The target is a ferrous iron transporter FeoA-like domain-containing protein from Sphingomonadales. Its binding site combines an exposed strand edge, the neighbouring strands and loops, and one side of a helix.

Target sequence: MSPTKASLPVRLDELPLKSPARIASIEWAALVPAEARRLRELGFDEGMAIETLHSGSMLGRDPIACRVGRMTIALRRAAASAIMVEPT

Starting binder, a 90-residue miniprotein: QKSKDFNYELKNPKTGDPVYVLFVLPYEDEKEIEKIRKQADKIIKLIREGASPKKIKKEIKKLAKITSKYKSYKPLALFFYHIYHVLLLQ

The binder's second strand pairs with the target backbone at T72 and A74, while its third helix lies across target H54 and P63. Each step edits the working design, meaning the best binder so far. The structures and binding effects described here, however plausible, are computed rather than measured.

## Step 1: positions 5, 20 and 22

Are D to S at position 5, Y to F at position 20 and L to K at position 22 together favourable or unfavourable for binding?

Prediction: Strongly unfavourable, and the working design stands. Binder D5 only grazes target A34, but Y20 and L22 both contact target R38 and L42 and supply backbone hydrogen bonds. The variant cannot be placed reliably. Burying lysine near target R38 is a plausible cause, though no edit is isolated.

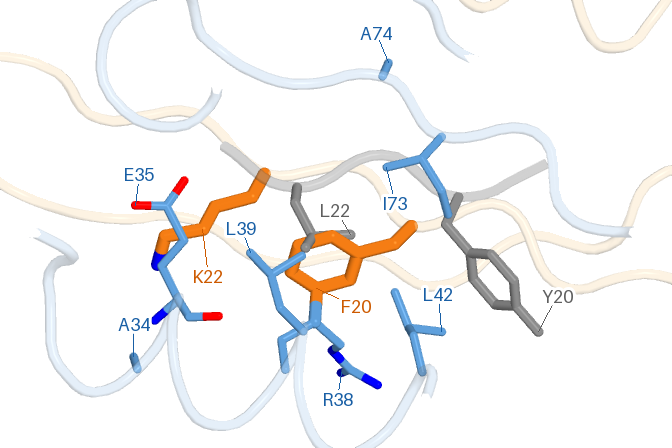
Y to F at position 20 and L to K at position 22, with old side chains gray, new ones orange, and target residues including R38 and L42 blue. Dashes in these pictures mark polar contacts in a single prediction; the text goes by what most predictions agree on, which may be fewer bonds.

## Step 2: position 22

What is L to D at position 22 likely to do to binding?

Prediction: Likely diminish it, so leucine stays. It rests against target R38, L39, L42 and L75, whereas the aspartate variant has no dependable binding geometry. This largely oily patch probably accommodates a charge poorly, despite the nearby arginine.

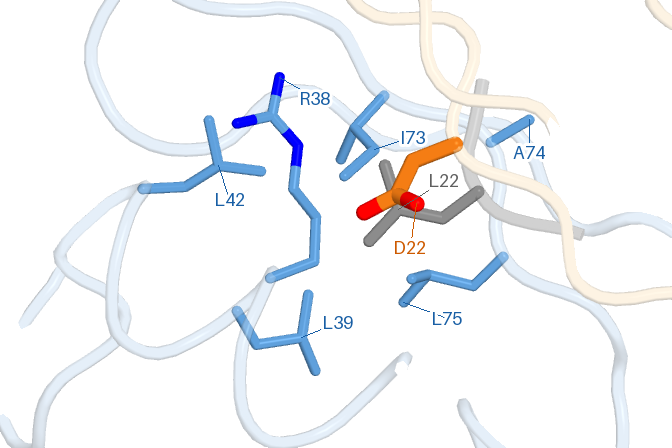
L to D at position 22, beside target R38, L39 and L42.

## Step 3: position 24

Does V to K at position 24 help or hurt?

Prediction: It hurts, and is dropped. Valine on the second strand touches target E35. Lysine might seem a natural partner for that acid, but no convincing complex emerges. The position may prefer a compact side chain suited to a strand.

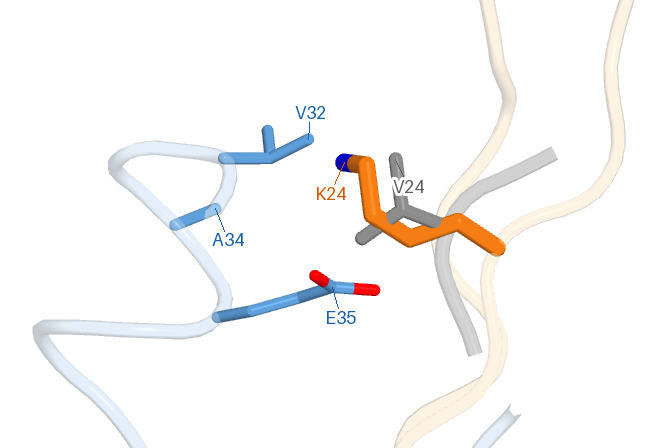
V to K at position 24, near target V32, A34 and E35.

## Step 4: position 23

How does binding shift, if at all, with F to E at position 23?

Prediction: It shifts downward, so phenylalanine stays. The ring extends from the second strand to target P63 and R76. The variant's placement is uncertain, suggesting that any attraction between glutamate and the arginine fails to replace the ring's packing.

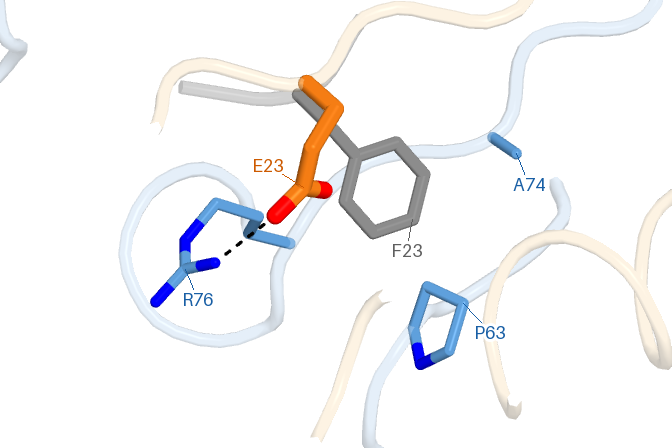
F to E at position 23, near target P63 and R76.

## Step 5: position 22

Is L to S at position 22 positive, negative or null for affinity?

Prediction: Null, most likely, and the working design keeps leucine. Serine gives up the hydrophobic contacts and backbone hydrogen bond, merely brushing target R38 and A74. A new hydrogen bond from binder N7 to target R38 may compensate. Aspartate's earlier penalty therefore seems to involve more than losing leucine.

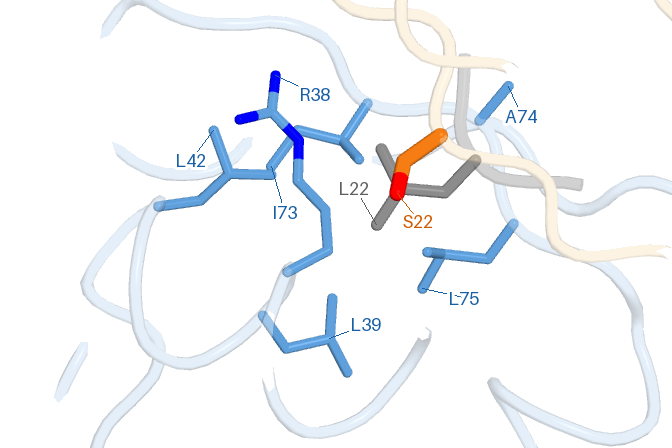
L to S at position 22, beside target R38 and A74.

## Step 6: positions 23, 25 and 78

With F to N at position 23, L to V at position 25 and L to I at position 78, should the design keep, gain or lose binding?

Prediction: Likely keep it; the edits are not adopted. Binder N23 retains contact with target R76 but loses P63, which I78 on the third helix now reaches. Position 25 remains peripheral. The loss and gain may cancel.

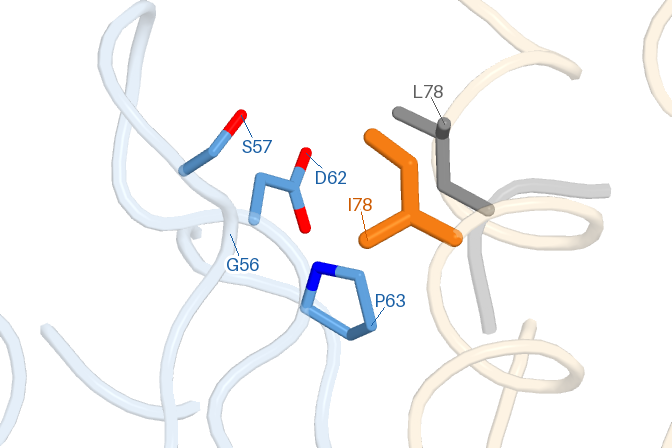
L to I at position 78, near target G56 and P63.

## Step 7: positions 22, 79 and 82

Are L to E at position 22, F to D at position 79 and H to L at position 82 favourable or unfavourable together?

Prediction: Very unfavourable, so none is kept. Binder L22 and F79 cover nonpolar surface, the latter at target P63 and A74, while binder H82 meets target H54 through G56. The variant finds no reliable fit. Introducing two acids at hydrophobic contacts is a reasonable suspect.

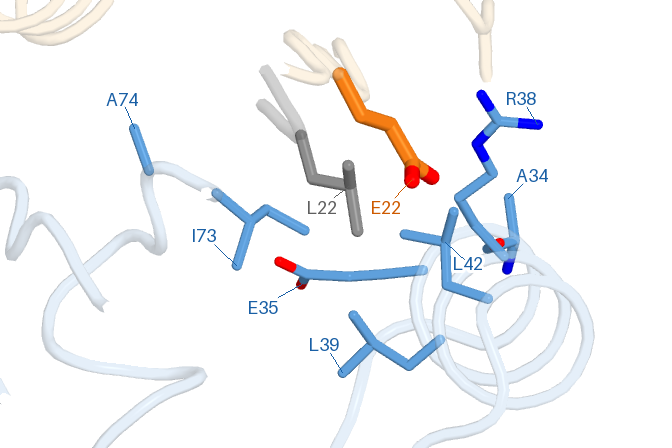
L to E at position 22, beside target R38, L39 and L42.

## Step 8: position 75

What is P to Q at position 75 likely to do to binding?

Prediction: Likely enhance it, and glutamine enters the working design. Proline in the third helix rests against target D62 and R76. Glutamine can donate a hydrogen bond, and forms one with D62, which may explain the gain. Binder F79 also reaches target L75, while binder H82 leaves target H54.

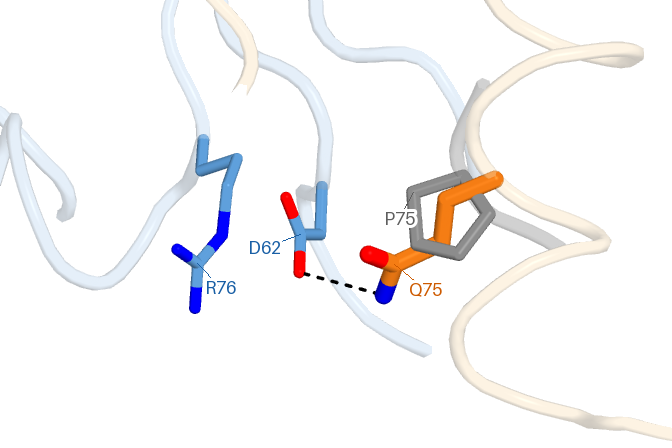
P to Q at position 75, beside target D62 and R76.

## Step 9: positions 18, 19, 79 and 82

Do P to K at position 18, V to I at position 19, F to N at position 79 and H to L at position 82 help or hurt?

Prediction: They hurt badly, and are discarded. Binder P18 and V19 lie against target M71 and T72; binder F79 covers target P63, A74 and L75, and H82 touches target S55. No trustworthy arrangement remains. Disturbing strand and helix together may be too much, but the blame cannot be divided.

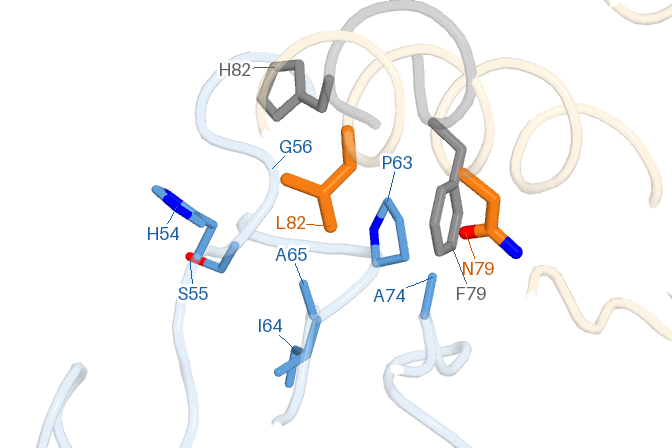
H to L at position 82 and F to N at position 79, near target S55, P63 and A74.

## Step 10: position 24

How does binding shift, if at all, with V to F at position 24?

Prediction: It shifts downward, so valine stays. The ring trades contact with target E35 for V32 and A34, and binder H82 regains target H54. Those contacts do not explain the loss, though both lysine and phenylalanine fit the idea that longer side chains are unwelcome here.

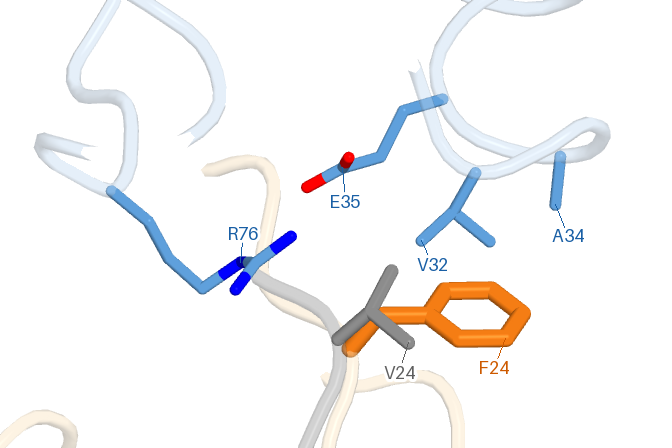
V to F at position 24, near target V32, A34 and E35.

## Step 11: positions 17, 18, 19 and 23

Are D to Q at position 17, P to V at position 18, V to N at position 19 and F to Q at position 23 positive, negative or null for affinity?

Prediction: Strongly negative, most likely, and the working design stands. The edits remove the charge behind a salt bridge to target R70 and replace side chains touching target M71, T72 and R76. With no credible complex to inspect, weakened strand pairing is only an inference.

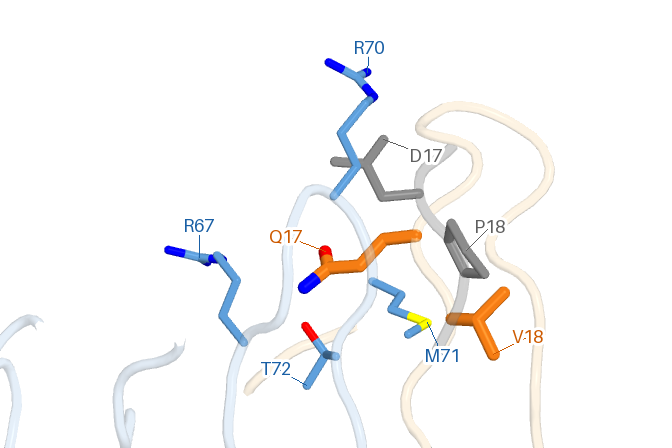
P to V at position 18 and D to Q at position 17, overlaid on the earlier design's pose near target R70, M71 and T72.

## Step 12: position 3

Is the variant with S to Y at position 3 expected to keep, gain or lose binding?

Prediction: Likely to gain binding, and tyrosine is carried forward. Serine on the first strand makes no lasting contact, whereas the larger ring reaches target V32, plausibly extending the nonpolar interface. Binder L22 also picks up target L42, and binder V24 meets target R76.

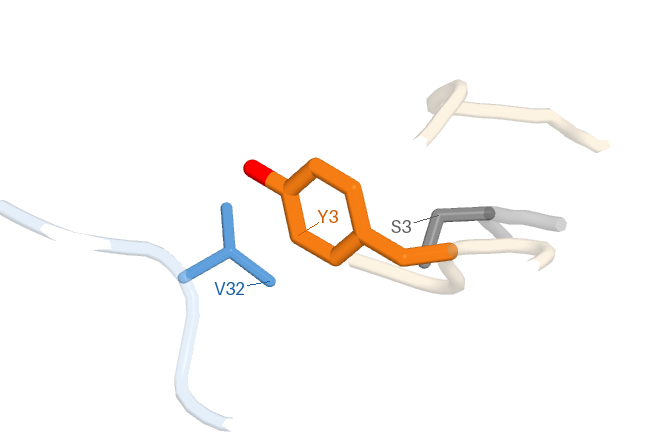
S to Y at position 3, beside target V32.

## Step 13: positions 75, 82 and 87

Are Q to P at position 75, H to L at position 82 and L to I at position 87 favourable or unfavourable together?

Prediction: Unfavourable, so these helix edits are set aside. Proline forfeits the hydrogen bond to target D62. Leucine keeps target P63 but exchanges H54 and S55 for A65, while position 87 moves from target A65 to T72. The two second-strand contacts just gained also disappear, so the cost may be spread out.

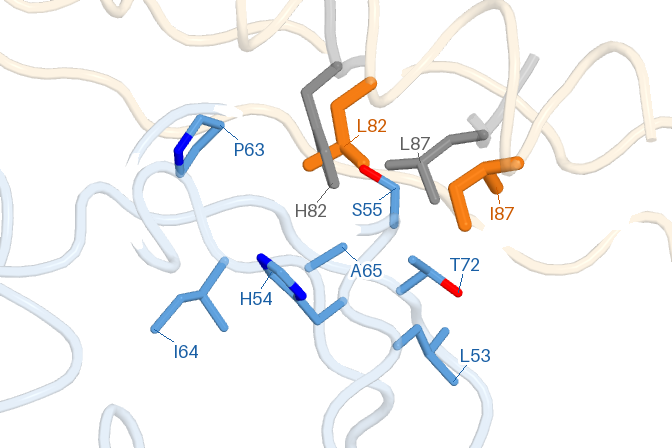
H to L at position 82 and L to I at position 87, near target P63, A65 and T72.

## Step 14: positions 23, 79 and 82

What are F to D at position 23, F to I at position 79 and H to L at position 82 likely to do to binding?

Prediction: Likely enhance it, and all three join the working design. Binder D23 forms a salt bridge with target R76, despite the like charge of target E35 nearby. Binder I79 retains target P63, L75 and R76, while L82 adds target I64 and A65 to histidine's contacts. Charge pairing and repacking may both contribute; since L82 also appears in losing combinations, its context probably matters.

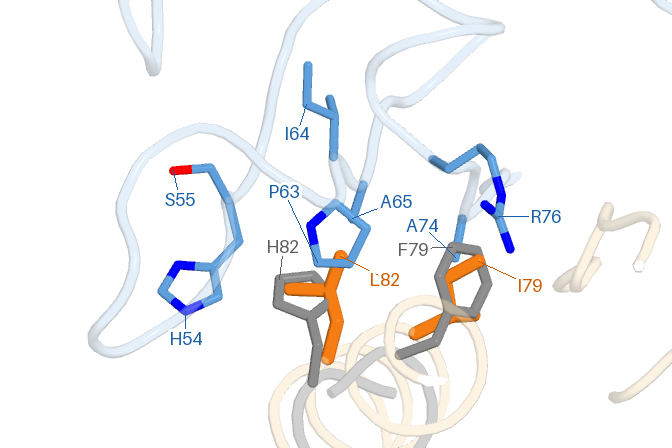
H to L at position 82 and F to I at position 79, near target H54, P63 and A65.

## Step 15: position 18

Does P to N at position 18 help or hurt?

Prediction: It hurts, so proline stays. Asparagine preserves the backbone hydrogen bond with target T72 but loses contact with M71. A new salt bridge between binder D17 and target R67 does not rescue it, suggesting that proline's rigid, nonpolar ring suits the methionine.

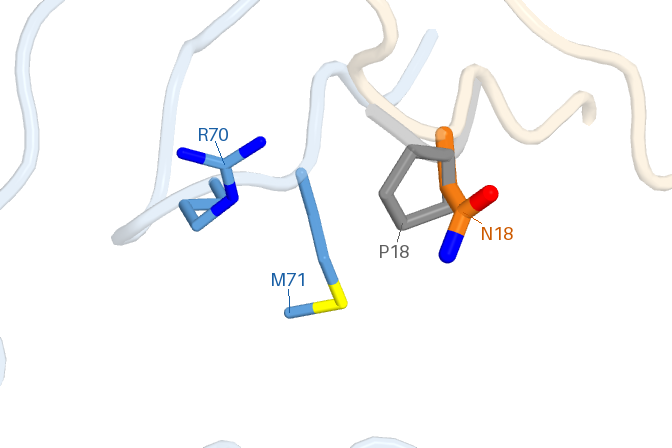
P to N at position 18, beside target R70 and M71.

## Step 16: positions 22, 75 and 82

How does binding shift, if at all, with L to N at position 22, Q to S at position 75 and L to Y at position 82?

Prediction: It shifts sharply downward, and none is retained. Asparagine leaves target R38 and L39 for I73, and binder positions 20 and 22 both lose backbone hydrogen bonds to target A74. Tyrosine loses target H54 and I64, while serine still touches target R76. Looser strand pairing and a poorer helix fit may share responsibility.

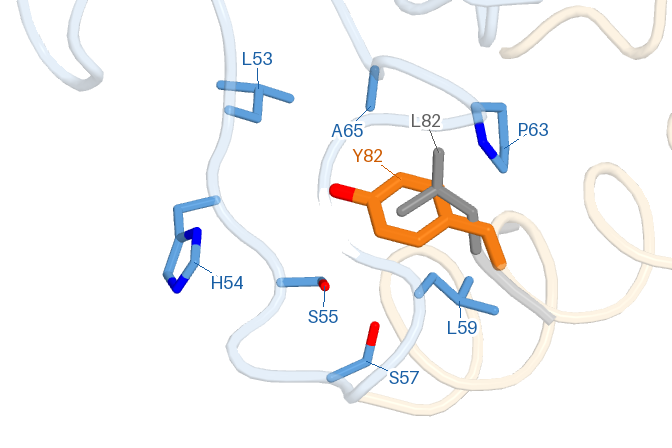
L to Y at position 82, near target H54, S55, P63 and A65.

## Step 17: positions 75, 78, 86 and 87

Are Q to P at position 75, L to E at position 78, V to I at position 86 and L to I at position 87 positive, negative or null for affinity?

Prediction: Positive, most likely, and all four are kept. Proline sits against target D62 and R76; the glutamine it replaces no longer bonds to D62 in the working design. Binder E78 and I86 maintain contact with target P63 and H54 respectively, and I87 newly reaches target T72. Helix packing may outweigh losses such as binder L22's backbone hydrogen bond, though no single edit can take credit.

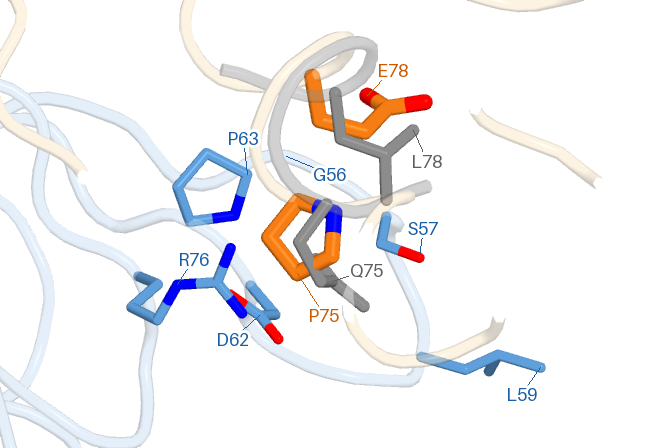
Q to P at position 75 and L to E at position 78, near target D62, P63 and R76.

## The overall best design

The design from step 17 ranks highest, with predicted binding far better than the start. It differs by Y3, D23, E78, I79, L82, I86 and I87.

Final sequence: QKYKDFNYELKNPKTGDPVYVLDVLPYEDEKEIEKIRKQADKIIKLIREGASPKKIKKEIKKLAKITSKYKSYKPLAEIFYLIYHIILLQ

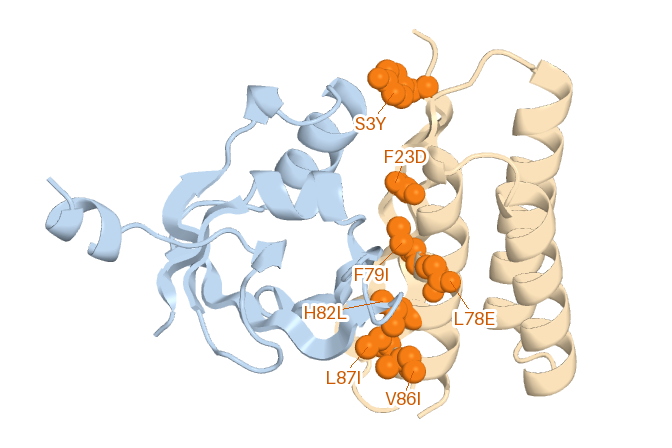
The final complex, with the target pale blue, the binder pale orange, and side chains that differ from the start as orange spheres.

## What this target wants

The predictions favour a binder strand paired with the target backbone at T72. Along it, they prefer proline at position 18 against target M71 and compact valine at 24, while the retained Y20 covers target L42 and I73. Leucine suits position 22, although serine is tolerated. On the first strand, tyrosine at 3 usefully reaches target V32.

On the binder helix, the favoured combinations put aliphatic side chains at 79, 82, 86 and 87, over target P63, A65, H54 and T72. They accompany aspartate at strand position 23, facing target R76. These choices are supported as groups. Position 75 takes glutamine or proline near target D62, depending on its surroundings.

The predictions argue against aspartate at binder position 22, and probably other charges there, as well as long or bulky residues at 24 and asparagine at 18. Polar residues at 79 appear only in losing combinations. Glutamate alone at 23 also lowers predicted binding, so placing an acid near target R76 is not sufficient: side-chain length and the surrounding packing probably matter too.